Side-chain swaps in a minibinder against a Vagococcus DUF2922 protein

The target, a DUF2922 domain-containing protein from Vagococcus (possibly one domain of it): MYESISKKLQLIFVNGAGSSNTISPRLFREELTSPEVQSWMDRFCELGLFYSTDKQMPLYTEKKAARIVETKTTEIFNVSKDGDSPELG

The starting 93-residue minibinder: MSAKEVIKEVAKDMAKGFLKAGGDEKAIAKVKRKAQKKLAKHNPEYAEDEDMDQFVKLFKQAHGSKDPKKVTPSQYEELAEFYLFFNFYNANQ

Structure prediction before any mutation:
Amino acid sequence: MYESISKKLQLIFVNGAGSSNTISPRLFREELTSPEVQSWMDRFCELGLFYSTDKQMPLYTEKKAARIVETKTTEIFNVSKDGDSPELG
Amino acid sequence: MSAKEVIKEVAKDMAKGFLKAGGDEKAIAKVKRKAQKKLAKHNPEYAEDEDMDQFVKLFKQAHGSKDPKKVTPSQYEELAEFYLFFNFYNANQ
């Protein structure tokens, strides 16, 4: 039996149309604090560097939320890892 | 040298390099690899940081949507620090 946990950071922003745009870094610190994350997300928006020419709107106008999503996988079996099955014989 | 100091130094290198590279794909790739090598000396996970490609795509989109002459190195330095802040790194004591 095999258990794994994966964690995904979601930095959720509002775009110029009022919808959500999310940045999800794969590598991130787990010691993130709310004030620290909020400050960096505000600074990201203030850069004003990200604009969609196709939709004629900014992509990151204000912060919306940040969260860590944890997915636990418990593998009951995996033919590639568990190898041999008992043979009756 | 603390990891925060290395991150700031690398962020400055990335900002200057990406601004100089503009749309030149070979130059962009060299800036990326140079930054990854420098960061990998402190944390080997940076040697294969797949998320830097995501930031390169975002940088290209920002660069193509703004007059490059009006973008300052400081703006791109903060973008690089944002990427490194989230994609990094336990601050060293």
């Amino acid at each position: 039996m095999y258990e794994s946990i994966s964690k995904k950071l979601q930095l959720i922003f509002v775009n110029g149309a009022g919808s959500s745009n999310t940045i999800s870094p794969r590598l991130f610190r787990e010691e993130l604090t709310s004030p620290e994350v909020q400050s960096w997300m505000d600074r990201f928006c203030e850069l004003g560097l990200f604009y969609s020419t196709d939709k004629q709107m900014p992509l990151y106008t204000e912060k919306k939320a940040a969260r860590i999503v944890e997915t636990k996988t418990t593998e009951i079996f995996n033919v590639s890892k568990d190898g041999d099955s008992p043979e009756l014989g | 040298m603390s990891a925060k100091e290395v991150i700031k130094e690398v962020a400055k290198d990335m900002a200057k390099g990406f601004l100089k590279a503009g749309g030149d794909e070979k130059a962009i790739a060299k800036v990326k690899r140079k930054a990854q090598k420098k960061l990998a000396k402190h944390n080997p996970e940076y040697a294969e940081d797949e998320d830097m490609d995501q930031f390169v795509k975002l940088f290209k989109q920002a660069h193509g949507s703004k007059d490059p002459k009006k973008v300052t190195p400081s703006q791109y330095e903060e973008l690089a620090e944002f990427y490194l802040f989230f994609n990094f790194y336990n601050a060293n004591q």

The target site combined a helical stretch (E36 to L47), strand residues such as L9, L11 and I23, and loops around S24 to L32 and G48 to Y51. The binder met it mainly through helices 3 and 4. All structures and binding effects here were computed, and none was measured. Each variant was compared with the template, meaning the best design up to that point.

The first variant changed E to M at position 45 and D to E at position 49. The binder's loop residue E45 had rested on target L27, which D49 only grazed. The pair was expected to leave the complex about as strong as before. The model could not place this variant reliably, so there were no contacts to interpret, and the template stayed.

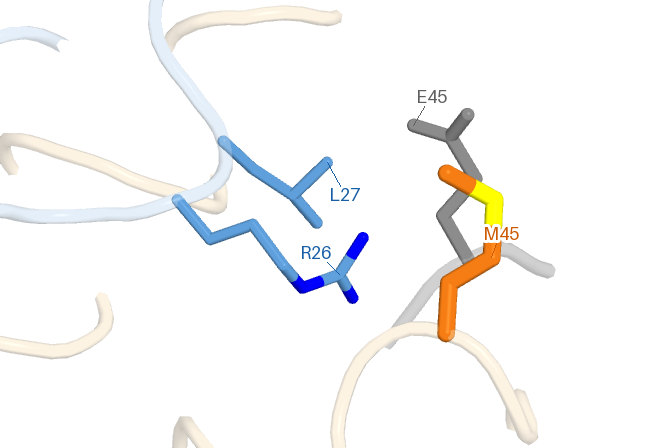
E to M at position 45 near target R26 and L27, with the old side chain gray, the new one orange and target residues blue. Only one of the repeated predictions is pictured each time, with dashes for its possible hydrogen bonds; only those that persist from model to model count as bonds in the text.

Next came E to D at position 50 and D to N at position 51, in helix 3. E50 had brushed target R26, while D51 lay against R26 and hydrogen-bonded to the backbone of R26 and L27. With these swaps, predicted affinity rose, and both entered the template. D50 formed a salt bridge with R26, N51 kept only light contact, and binder Q54 and N87 gained hydrogen bonds to that loop's backbone. Better charge pairing may have helped, but neither swap was tested alone.

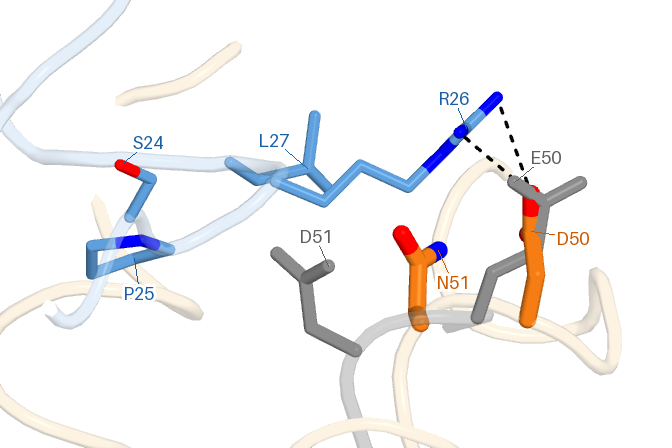
E to D at position 50 and D to N at position 51, beside target S24 to L27.

G to K at position 64 replaced a helix 3 residue with no lasting target contact. With lysine present, the binder's modelled hold tightened, and the swap was kept. K64 made no lasting contact either, but its neighbor S65 now met target F50 and Y51 and hydrogen-bonded to the Y51 backbone. Lysine favors a helix more than glycine does, so it may have steadied this segment.

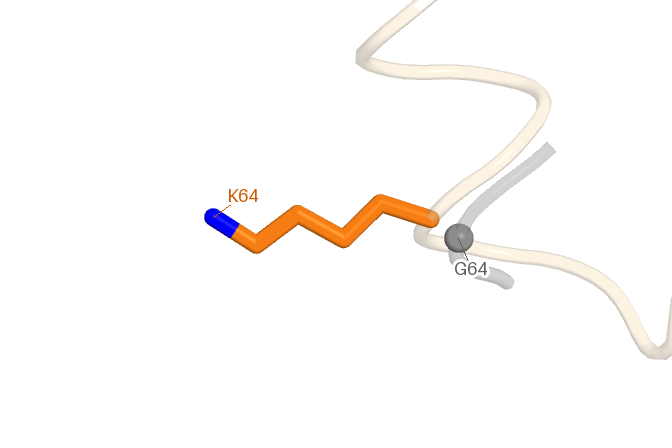
G to K at position 64, with no target residue close enough to draw.

Another variant combined Q to E at position 61 with Y to N at position 76. Q61 had touched target F50 and L59, and Y76 had leaned on L49. The prediction was a worse binder, so both were dropped. E61 retained only F50, N76 lost its grip on L49, and binder S65 lost its Y51 hydrogen bond. Either a new charge or a missing ring could have been costly on this nonpolar patch.

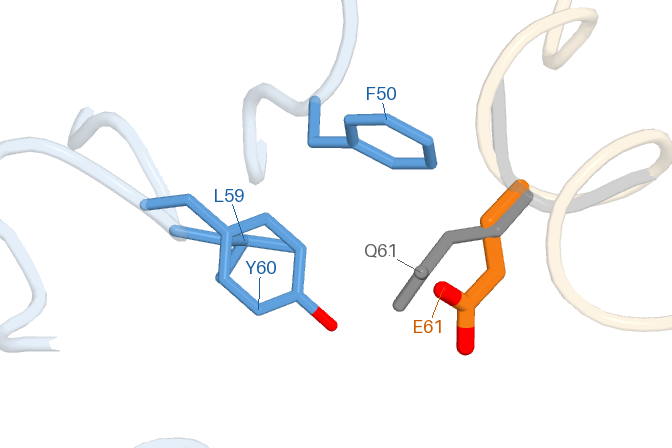
Q to E at position 61, with target F50, L59 and Y60.

Q to L at position 54 was paired with E to Y at position 78. Q54 had hydrogen-bonded to the target backbone at S24 and R26, and E78 had touched L47 and formed a salt bridge with R43. Under these swaps, computed affinity went down, and neither was kept. L54 lay against I23 and P25, while Y78 spread across W40, R43, F44 and L47. The added nonpolar contact apparently did not repay the lost polar bonds, including binder E81's salt bridge with R43.

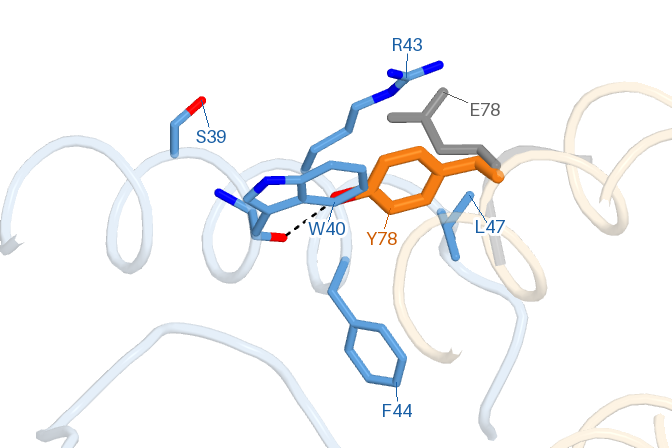
E to Y at position 78, with target S39, W40, R43, F44 and L47.

F to R at position 85 changed a helix 4 ring that sat against target L32, E36 and W40. The takeaway was that predicted binding deteriorated sharply, and F85 stayed. Arginine touched only W40 and formed no salt bridge with E36. This spot probably needed a broad nonpolar face more than a charge.

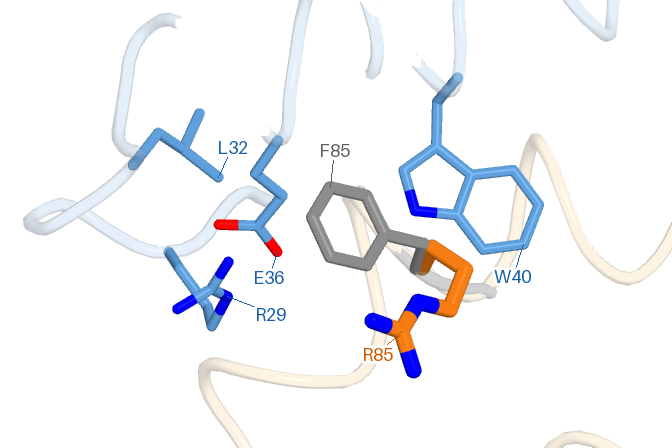
F to R at position 85, with target R29, L32, E36 and W40.

A to I at position 91 altered a loop residue near the binder's end that had just skimmed target R29. The swap was expected to weaken the complex and was set aside. I91 found no consistent partner, and the contacts did not explain the decline.

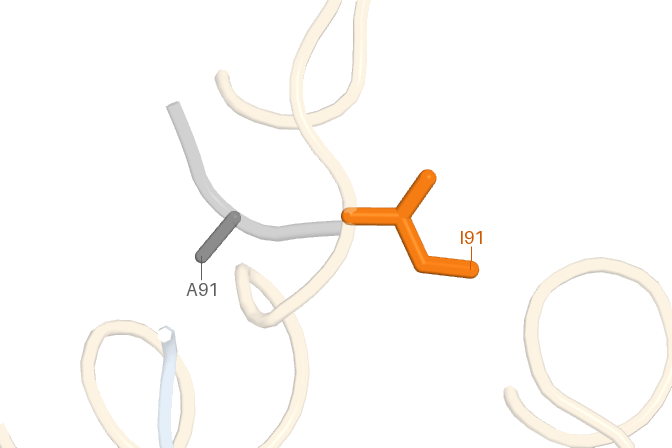
A to I at position 91, with the old binder overlaid on the new pose and no target residue near enough to show.

E to M at position 78 revisited the residue that touched target L47 and paired with R43. When the binder carried methionine there, its predicted affinity held roughly steady, and the template kept E78. M78 lay along W40, R43 and L47. That salt bridge therefore seemed replaceable, perhaps by nonpolar contact, which hinted that the earlier decline involved tyrosine's bulk or the loss of Q54.

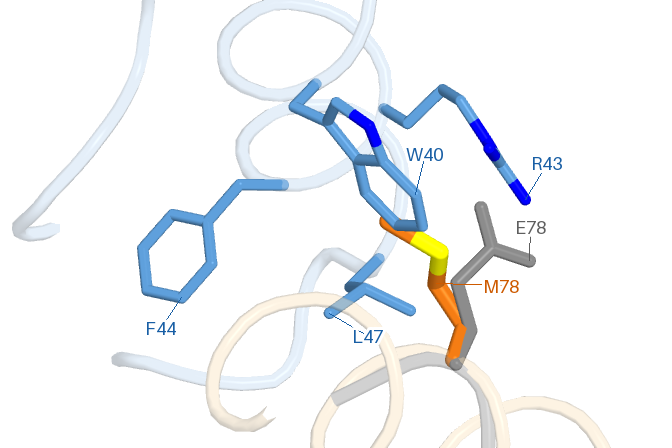
E to M at position 78, with target W40, R43, F44 and L47.

F to I at position 82 replaced the helix 4 ring lodged against target L11, W40 and F44. With isoleucine present, the modelled hold loosened greatly, and the swap was discarded. I82 touched W40, R43 and L47 but no longer reached L11 or F44, and binder F85 slipped off L32 and E36. A shorter, branched side chain probably could not fill the hydrophobic pocket.

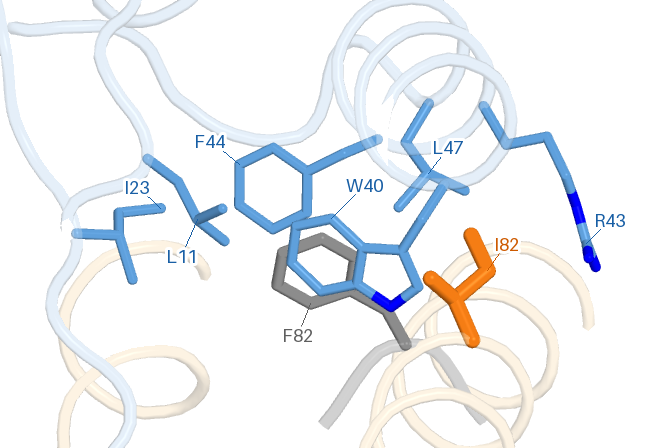
F to I at position 82, with target L11, I23, W40, R43, F44 and L47.

A to L at position 62 came with N to R at position 87. A62 had sat against target L49 and F50, while N87 touched P25 and L27 and hydrogen-bonded to the backbone of R26 and L27. The computed result was a much worse binder, and the template stood. L62 kept the same partners, but R87 retained only contact with L27, and binder Q75 and Y76 lost links to L47 and L49. Either larger side chain might have crowded the interface.

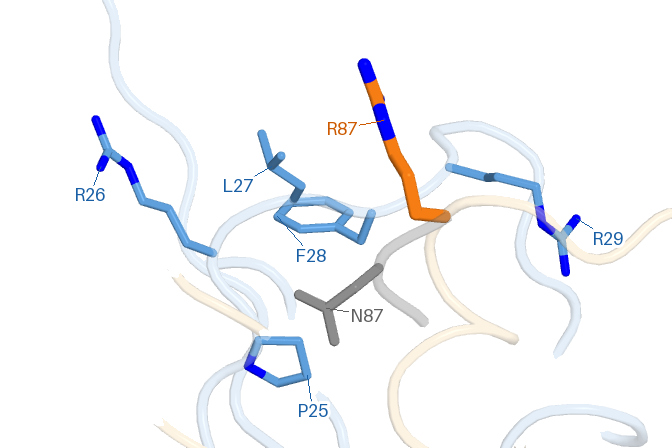
N to R at position 87, beside target P25 to R29.

E to G at position 81 was tried with F to T at position 82. E81 had touched target W40 and paired with R43, and F82 had met L11, W40 and F44. Under this pair, predicted affinity fell steeply, and both were rejected. No trustworthy bound arrangement emerged. Removing the ring and putting glycine into a helix were both plausible causes.

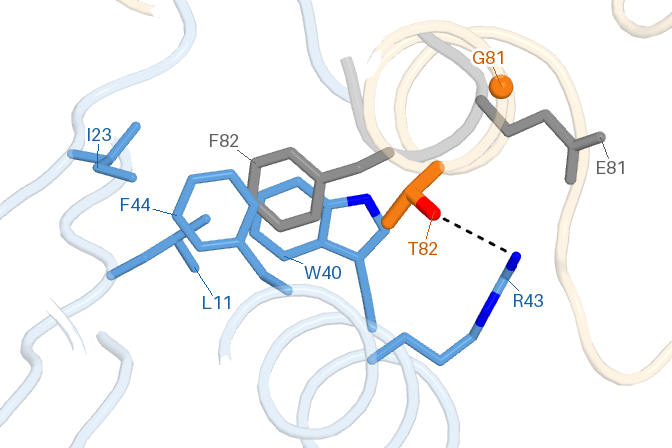
E to G at position 81 and F to T at position 82, with target L11, I23, W40, R43 and F44.

N to T at position 87 changed, on its own, the residue that touched target P25 and hydrogen-bonded to R26 and L27. Here predicted binding improved, and T87 joined the template. Threonine rested on P25 without those hydrogen bonds, while binder E45 and N51 settled against L27 and Y83 against P25. A compact side chain may have let its neighbors close around the target loop.

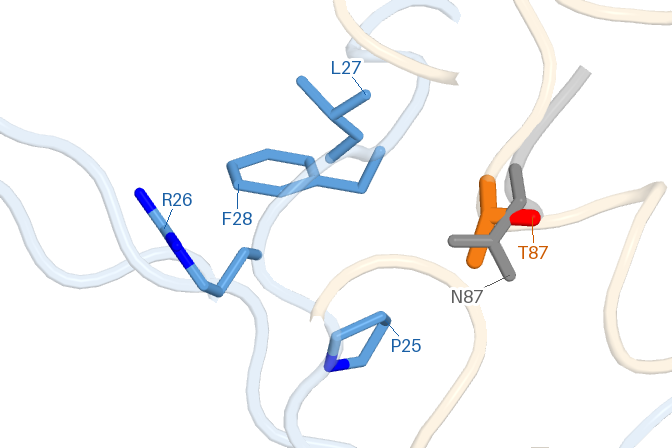
N to T at position 87, beside target P25 to F28.

T to Q at position 87 then lengthened the side chain resting on target P25. This was expected to weaken the complex severely, so T87 remained. Q87 touched both P25 and L27, but binder Y46 lost L27 and Y83 lost P25. As with arginine, a long side chain here may have displaced useful neighbors.

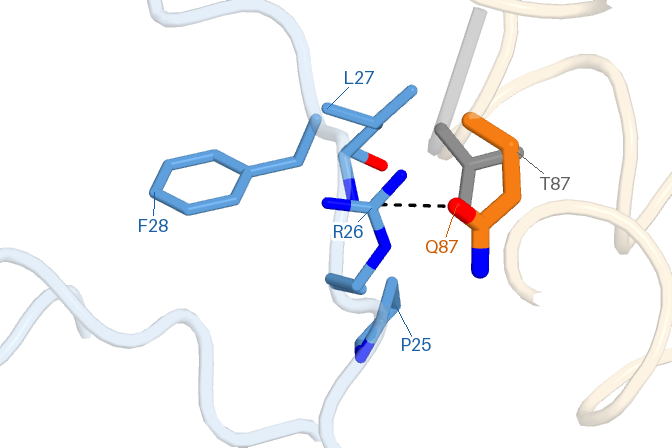
T to Q at position 87, beside target P25 to F28.

Q to M at position 75 accompanied F to L at position 82. Q75 had touched target L49 and hydrogen-bonded to the L47 backbone, and F82 now contacted L11, I23, W40 and F44. With both swaps, modelled affinity dropped a long way, and neither was retained. M75 kept L49 but lost the hydrogen bond, and L82 fell short of L11 and I23. That echoed the isoleucine result, though position 75 could have shared the cost.

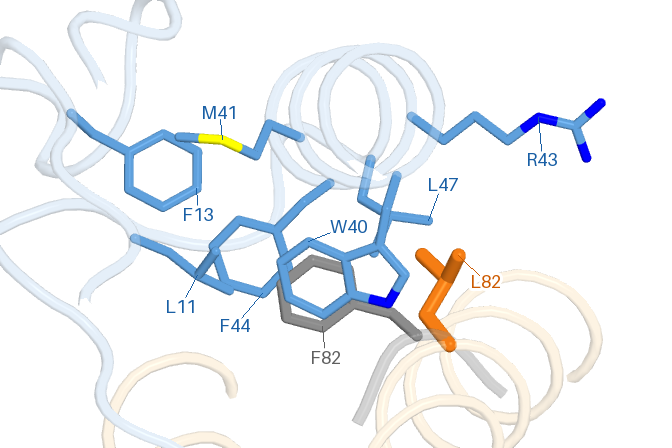
F to L at position 82, with target L11, F13, W40, M41, R43, F44 and L47.

L to W at position 79 was combined with F to D at position 86. L79 had nestled among target F44, L47, L49 and F50, and F86 among L9, L11, L32, V37 and W40. With these present, the predicted hold loosened drastically, and the template was unchanged. The model found no dependable placement. A carboxylate in a greasy pocket was a likely problem, as was an oversized tryptophan.

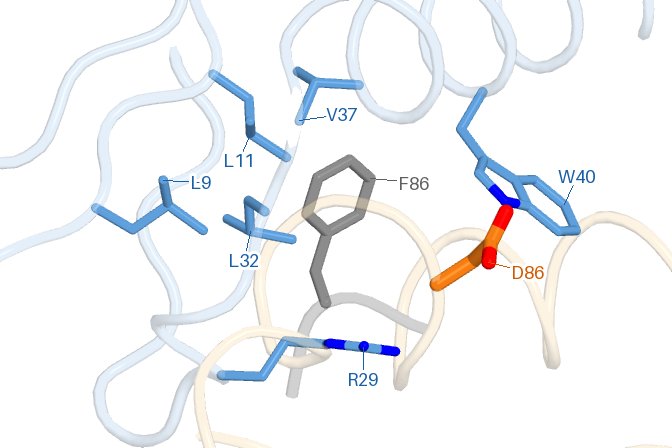
F to D at position 86, overlaid on the earlier design's pose, with target L9, L11, R29, L32, V37 and W40.

A to E at position 27 came with D to E at position 50. The binder's A27, in helix 2, had no regular target contact, while D50 touched target R26 and formed a salt bridge with it. The forecast was a better binder, and both were adopted. E50 preserved those contacts, E27 made no stable ones, and binder E78 and F85 gained contact with R43 and R29. The cause remained unclear, but the return to glutamate suggested that aspartate itself had not been essential.

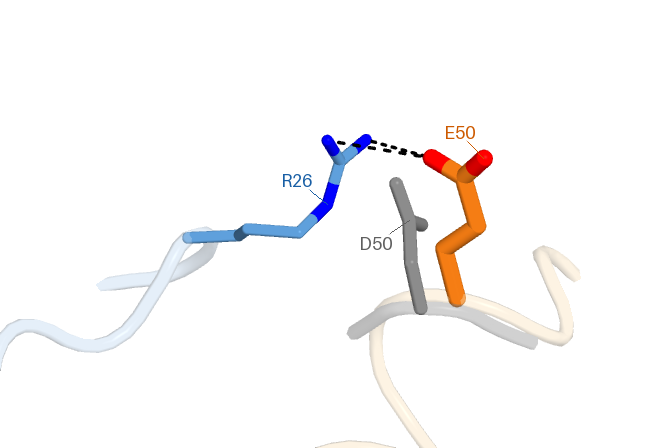
D to E at position 50, with target R26.

That variant was the best overall: MSAKEVIKEVAKDMAKGFLKAGGDEKEIAKVKRKAQKKLAKHNPEYAEDENMDQFVKLFKQAHKSKDPKKVTPSQYEELAEFYLFFTFYNANQ

It differed from the start by A to E at position 27, D to N at position 51, G to K at position 64 and N to T at position 87. Its predicted binding was far better, and its interface was modelled with confidence.

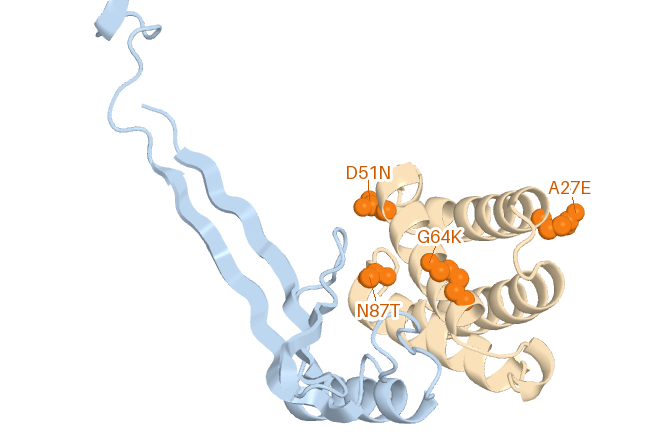
The final complex, with the target pale blue, the binder pale orange and side chains that differ from the start as orange spheres.

Overall, the predictions favored a hydrophobic face on binder helix 4. Phenylalanine suited position 82, against target L11, W40 and F44, and position 85, against L32 and W40. F86 and L79 filled neighboring pockets, though they were only changed together. Around the target's S24 to L27 loop, the favored designs had compact threonine at 87, an acid at 50 facing R26, and Q54 bonding to the backbone. At the other end, they kept A62, Q75 and Y76 beside target L47, L49 and F50, with lysine preferred over glycine at 64. Position 78 accepted glutamate or methionine. The predictions argued against shrinking or charging the interface phenylalanines, long side chains at 87, and isoleucine at 91.